# Side-chain replacements in a nanobody directed at a bacterial Nudix hydrolase domain

The target is a bacterial Nudix hydrolase domain-containing protein, with the sequence: MNWSLRRPAARVVLLDSSSRVFLMKGSDPMRPEKGTWWEIPGGGIEPGEKSADAARRELYEECGFDKVDVGPCIWTQYVEFDFAMYHFKSDEKIHVAYSETSGEWNPKGLEALEAAAFEDGKWWRIDELLESDEATLPQRLREFLPDIVKGDIPKEPIDISPIE

The starting binder is a nanobody (VHH), with the sequence: QVQLQESGGGLVQPGGSLRLSCAASGFTISEYPMNWVRQAPGEGREWVSSIRANDDNTYYADSVKGRFTIARDNVKNTLYLLMDSLKSDDTAVYYCARMDYPDDPTSHIKFSWGQGTQVTVSS

Predicted structure:
Amino acid sequence: MNWSLRRPAARVVLLDSSSRVFLMKGSDPMRPEKGTWWEIPGGGIEPGEKSADAARRELYEECGFDKVDVGPCIWTQYVEFDFAMYHFKSDEKIHVAYSETSGEWNPKGLEALEAAAFEDGKWWRIDELLESDEATLPQRLREFLPDIVKGDIPKEPIDISPIE
Amino acid sequence: QVQLQESGGGLVQPGGSLRLSCAASGFTISEYPMNWVRQAPGEGREWVSSIRANDDNTYYADSVKGRFTIARDNVKNTLYLLMDSLKSDDTAVYYCARMDYPDDPTSHIKFSWGQGTQVTVSS
């Protein structure tokens, strides 16, 4: 009984000066039995909006970070997931970005559903993430993030879509 | 049926070397991310090293970087961990693990585990 929604989305791998990655802790208020997961900030690209600009806007709205240098698109993915009453079909462009400070999570523009869904924000060490079995969005984050942390930015975006 | 069988553990003095093997059956080892994870007595499991599916990029925990090497032999369908310059705090049961992604990306990552092989580093 989910409504299907196909959309372009922009997301951001936000790294601090200590090579930690910022993730938000999410849940589905309509499916509390699923537990929680961690995701990189991001959301739908608005008509006429470039993906880097969407990523920058979402960082401010979801996290409160407004002095972030959003870099190139490093990954793409196609992903399907259920959230609330929707089945999302998301075409994602994922950018790398660097923050000069490890600011606290301080969202500035969460809508009511997002406010119910997002519980926390955390700067994860890469080793900590690799030790964890926590769900992440992107699902394959652990596989591709180490290269980005080392500064090995791909010349063309890598497709990190879930393995079939 | 997925099966992972570790071997090659043993007792070794500090500074010594060991090669752990993990024979895989029921799947093609190059198609999945593979991991070594260890558990010391009275502690939780600690991630040691990973090798990525299909392109063989490797990553290591800081505590083993420069001393351990993960490798995959696709002909023998076997994962290896080459351990050099062993220290007493490397003493643990070492597990080979296949990483599985559930269909629902918001579900926890699943691991298929072997039985483990004991490595003991003592003088």

Residues are numbered sequentially along each chain, without an antibody scheme. The site on the target comprises helices and a connecting loop between D127 and K150, together with K34 and W37. It is rich in acidic residues, interspersed with basic and hydrophobic ones, and the binder meets it with all three CDRs and part of the framework.

No experiments were involved: structures and binding effects alike are computational predictions. Each step makes replacements in the parent, the best design so far, and is judged against it.

1. Predicted binding after P33F, in CDR1, improves greatly. The proline rests against target E143, whereas the phenylalanine also reaches target L130. The larger ring plausibly covers hydrophobic surface that proline leaves exposed. This variant becomes the parent.

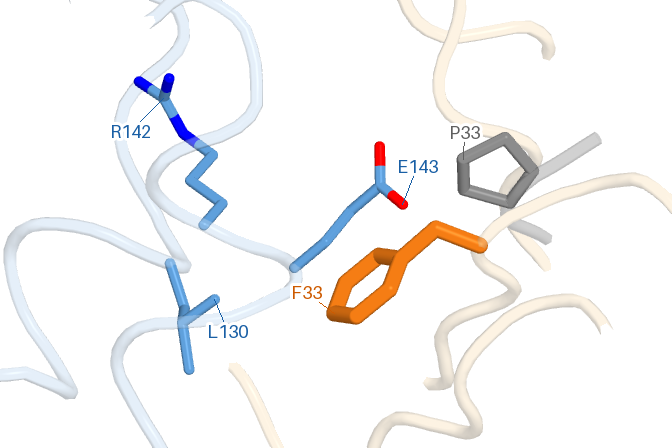
P33F near target L130, R142 and E143, with the old side chain in gray, the new one in orange and target residues in blue. In every panel, a dashed line is a polar contact in that particular model; the discussion ignores those that don't recur across predictions.

2. P105E, in CDR3, seems to hurt modelled binding severely. The proline lies against target Q139, but the variant cannot be placed reliably on the target, so its contacts are unknown. Glutamate may loosen a loop that proline stiffens, and it brings negative charge toward an acidic site. The parent is retained.

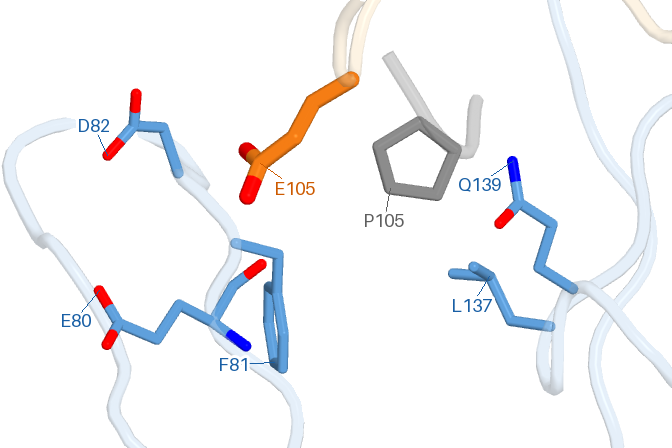
P105E, with the variant superimposed on the parent's pose, near target F81, L137 and Q139.

3. With F33L, affinity for the target is expected to decrease sharply. Leucine keeps the contact with target E143 but loses L130, as though returning to the reach of proline. Hydrophobicity alone therefore appears insufficient here, and F33 stays.

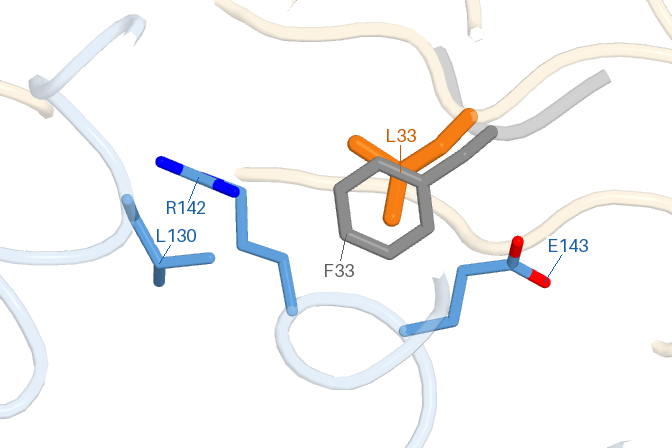
F33L beside target L130, R142 and E143.

4. With Y101I, in CDR3, the binder is predicted to hold the target far less avidly. The tyrosine lies along target Q139, R140 and E143 and hydrogen-bonds to E143, while the variant yields no dependable bound structure. Isoleucine has neither the broad ring nor the hydroxyl, and either loss could matter. Y101 is kept.

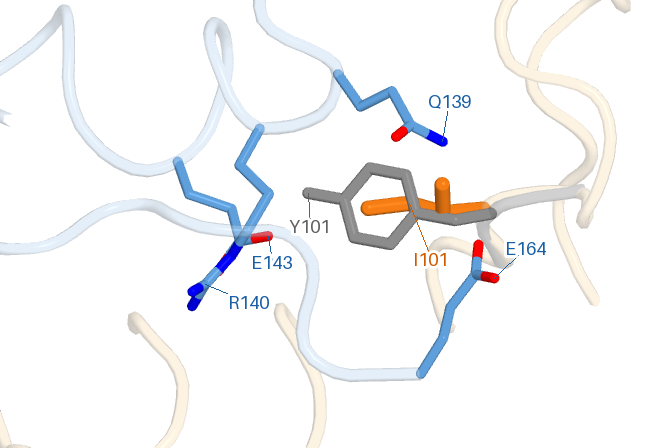
Y101I beside target Q139, R140, E143 and E164.

5. Computed binding after Y59N+H108R improves. In CDR2, Y59 lies against target P146, D147 and K150 and hydrogen-bonds to D147. The smaller asparagine keeps the P146 contact and the D147 bond and adds a hydrogen bond to K150, which now also bonds to the backbone of binder T58. In CDR3, arginine exchanges the histidine's hydrogen bonds to target D133 for salt bridges with D133 and E134. Both replacements look suited to their charged surroundings, but their contributions cannot be separated. Both pass into the new parent.

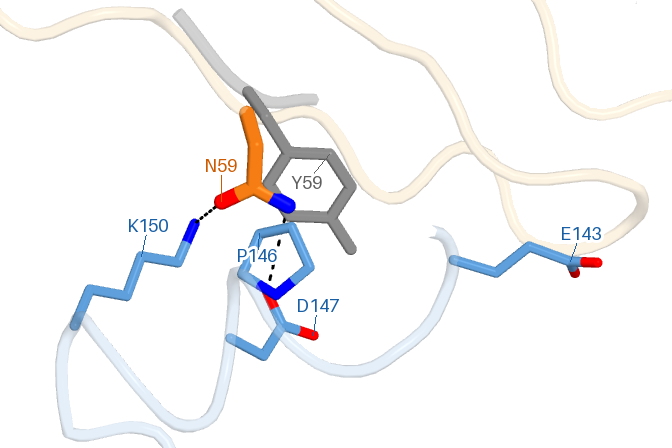
Y59N beside target E143, P146, D147 and K150.

6. R108K seems not to matter for predicted binding. Lysine preserves the positive charge and the salt bridges with target D133 and E134, which is consistent with the result. Binder P105 loses contact with target Q139 at no evident cost. The parent keeps R108.

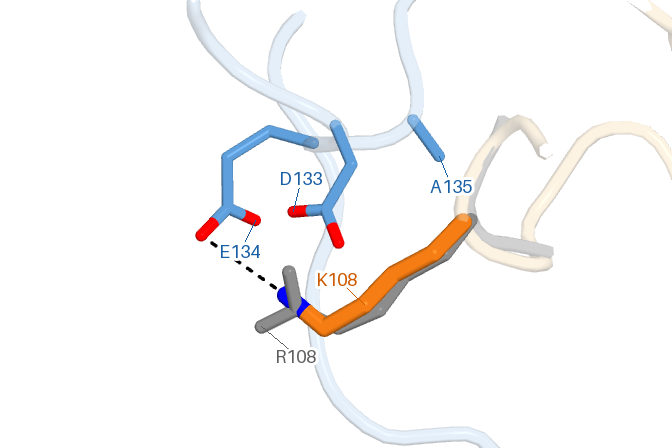
R108K beside target D133, E134 and A135.

7. After S107K, modelled affinity stays about where it was. Serine and lysine alike only graze target A135 from this CDR3 position. The added charge finds no acidic partner, which probably explains the lack of benefit, and the replacement is not adopted.

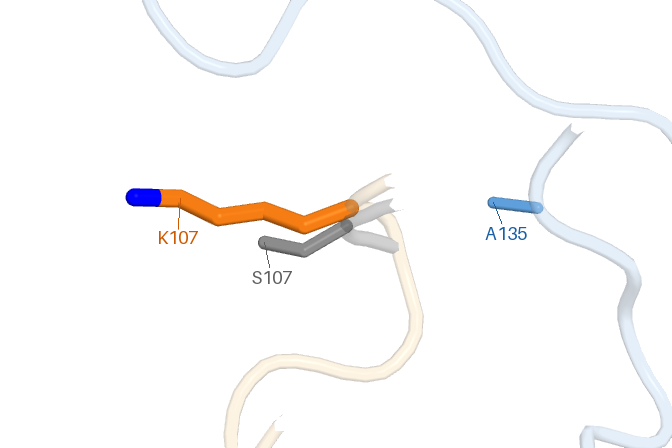
S107K beside target A135.

8. With D104N, the binder is expected to bind the target much as before. The neutral amide gives up the salt bridge between this CDR3 aspartate and target K34 and finds no stable contact instead. Binder P105 also parts from target L137 and Q139. These interactions thus seem dispensable, hinting that P105 matters more for loop shape than for packing. The parent is unchanged.

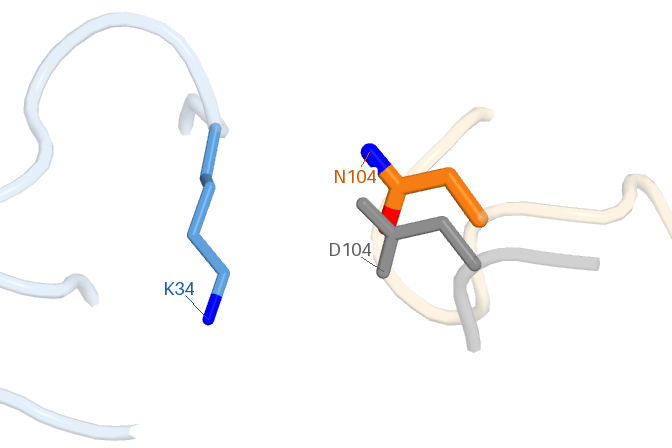
D104N beside target K34.

9. Predicted binding after N57T remains comparable. The CDR2 asparagine hydrogen-bonds to target D147, which threonine scarcely reaches. The bond may be redundant because binder R52 and N59 also engage that carboxylate. N57 is retained.

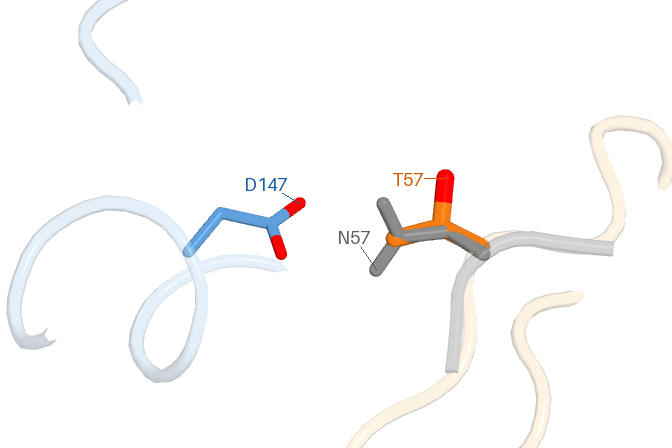
N57T beside target D147.

10. R108N appears to make little difference to computed binding. The salt bridges with target D133 and E134 disappear, but asparagine still rests against these residues and hydrogen-bonds to the backbone of target A135. A neutral polar contact can apparently stand in for charge, which cautions against crediting the gain in step 5 to salt bridges. The parent stands.

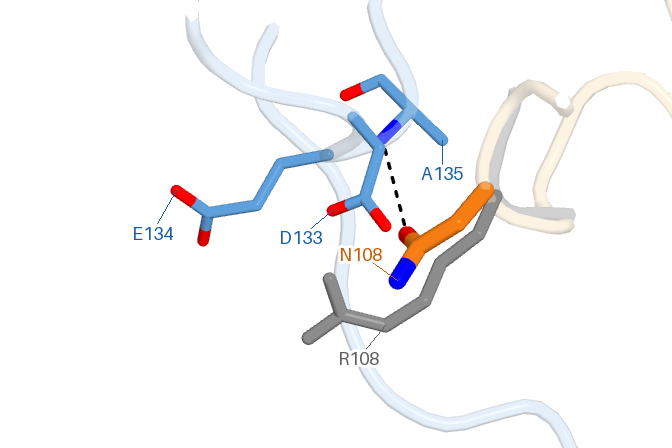
R108N beside target D133, E134 and A135.

11. Following F33L+Y101L, predicted affinity falls steeply. L33 retains target E143 but loses L130 and R142. L101 touches only target Q139, giving up R140 and E143 along with the hydrogen bond. Elsewhere, binder M99 gains contact with target E143, while binder N59 loses its bond to target D147. F33L is already damaging alone, so the share due to Y101L is unknown. Neither is carried forward.

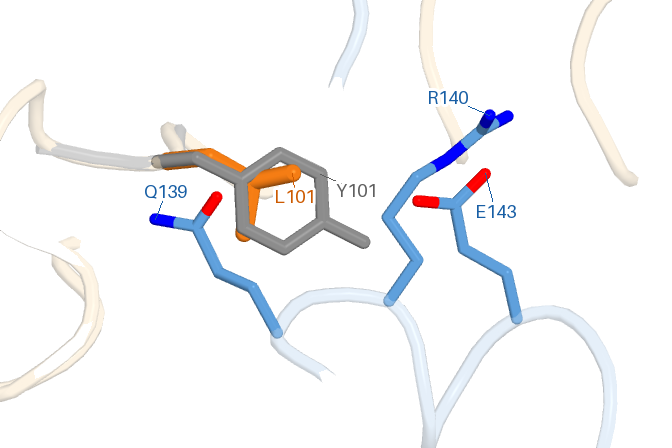
Y101L beside target Q139, R140 and E143.

12. With F33A+N59Y, the modelled binder holds the target much less avidly. Alanine reaches target E143 but not L130 or R142. Y59 stays against target P146 and bonds to the E143 backbone in place of D147 and K150. The backbone bonds from binder W47 to target E131 and from binder T58 to target K150 also vanish. New contacts made by binder R52, P105 and T106 evidently do not compensate. The loss fits a need for a large ring at position 33, although N59Y may contribute, and the parent is kept.

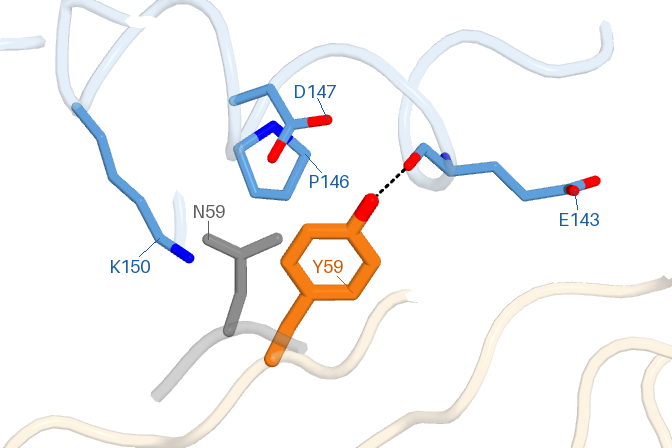
N59Y beside target E143, P146, D147 and K150.

13. Computed binding after N59Y+P102K deteriorates markedly. Tyrosine again trades hydrogen bonds with target D147 and K150 for the E143 backbone, and the backbone bonds of binder W47 and T58 are again lost. In CDR3, K102 keeps the proline's backbone bond to target Q139, so its own contacts reveal no penalty. A disrupted polar network in CDR2, a more flexible CDR3, or both could be responsible. The pair is discarded.

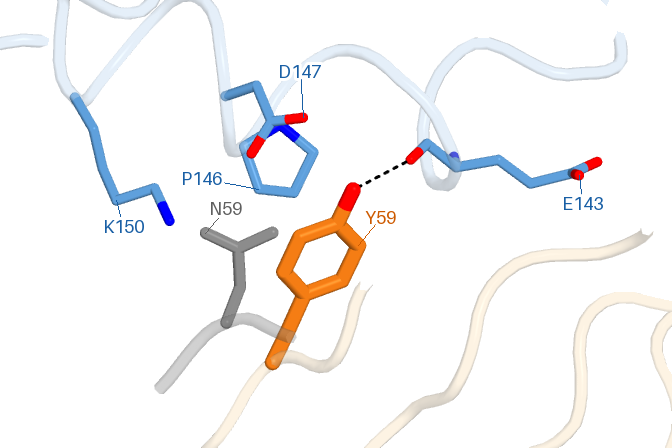
N59Y with target E143, P146, D147 and K150 drawn.

14. P105S+I109T seems to hurt predicted binding. Serine remains against target Q139 but loses L137. Threonine, further along CDR3, preserves the main-chain hydrogen bond with target D133 but not the isoleucine's packing there, and binder T58 loses its bond to target K150. Reduced nonpolar surface and reduced loop rigidity are both plausible causes, with neither replacement isolated. The parent remains.

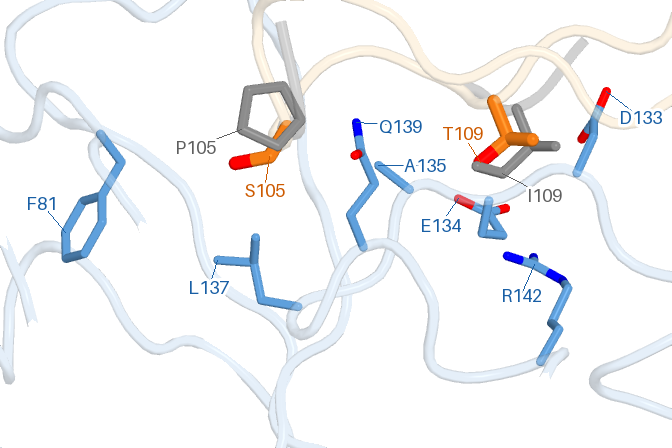
P105S+I109T near target D133, A135, L137 and Q139.

15. With Y101H, affinity is expected to drop substantially. Histidine leaves target Q139, R140 and E143 and settles against target I163. Binder F33 loses target L130, and framework W47 loses target D127 and E131, although binder M99 and P102 gain contacts. An aromatic ring as such seems insufficient, and tyrosine's length and hydroxyl may help to seat the wider interface. Y101 stays.

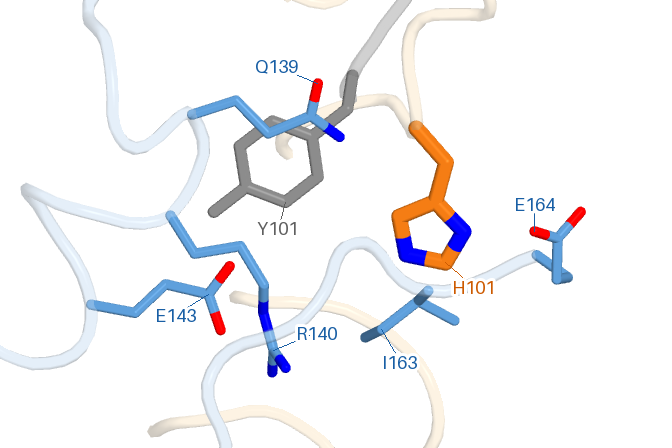
Y101H near target Q139, R140, E143 and I163.

16. With P102L+S107I, the binder is predicted to bind less avidly. The local contacts do not explain this, since L102 keeps the backbone bond to target Q139 and I107, like serine, only brushes target A135. Elsewhere, binder M99, Y101 and T106 gain contacts, while binder F33, W47 and T58 lose target L130, D127 and K150, respectively. Removing the proline may alter the loop and shift the binder, though S107I could also play a part. Neither is adopted.

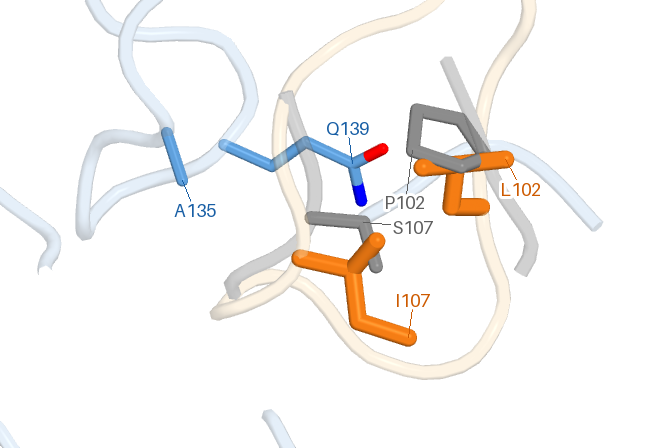
P102L+S107I near target A135 and Q139.

The best design overall is the parent established in step 5, P33F+Y59N+H108R. It is predicted to bind far better than the starting nanobody, and its interface is modelled with confidence.

Its sequence is: QVQLQESGGGLVQPGGSLRLSCAASGFTISEYFMNWVRQAPGEGREWVSSIRANDDNTNYADSVKGRFTIARDNVKNTLYLLMDSLKSDDTAVYYCARMDYPDDPTSRIKFSWGQGTQVTVSS

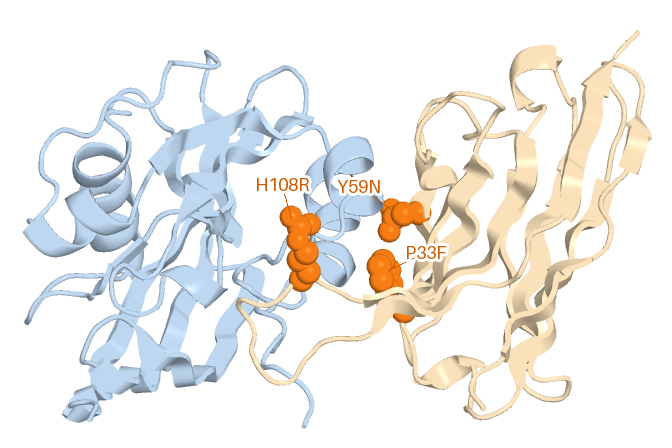
The final complex, with the target in pale blue, the binder in pale orange and side chains that differ from the start as orange spheres.

Against this target, the predictions most clearly favor large aromatic side chains around target E143: phenylalanine at binder position 33, extending to target L130 and R142, and tyrosine at 101, lying along target Q139 and R140 and hydrogen-bonding to E143. On the evidence of paired replacements, they also favor a compact polar residue, asparagine, at binder position 59, facing target D147 and K150. Binder W47 and R52 supply further contacts but were never varied.

Binder position 108, facing target D133 and E134, accepts arginine, lysine or asparagine about equally, and the single replacements at 57, 104 and 107 change little. Adding a positive charge or preserving every salt bridge therefore appears less important than shape. The predictions favor keeping the CDR3 proline at 105 and, less certainly, P102 and I109. They argue against smaller side chains at 33 or 101, glutamate at 105, and probably a return to tyrosine at 59.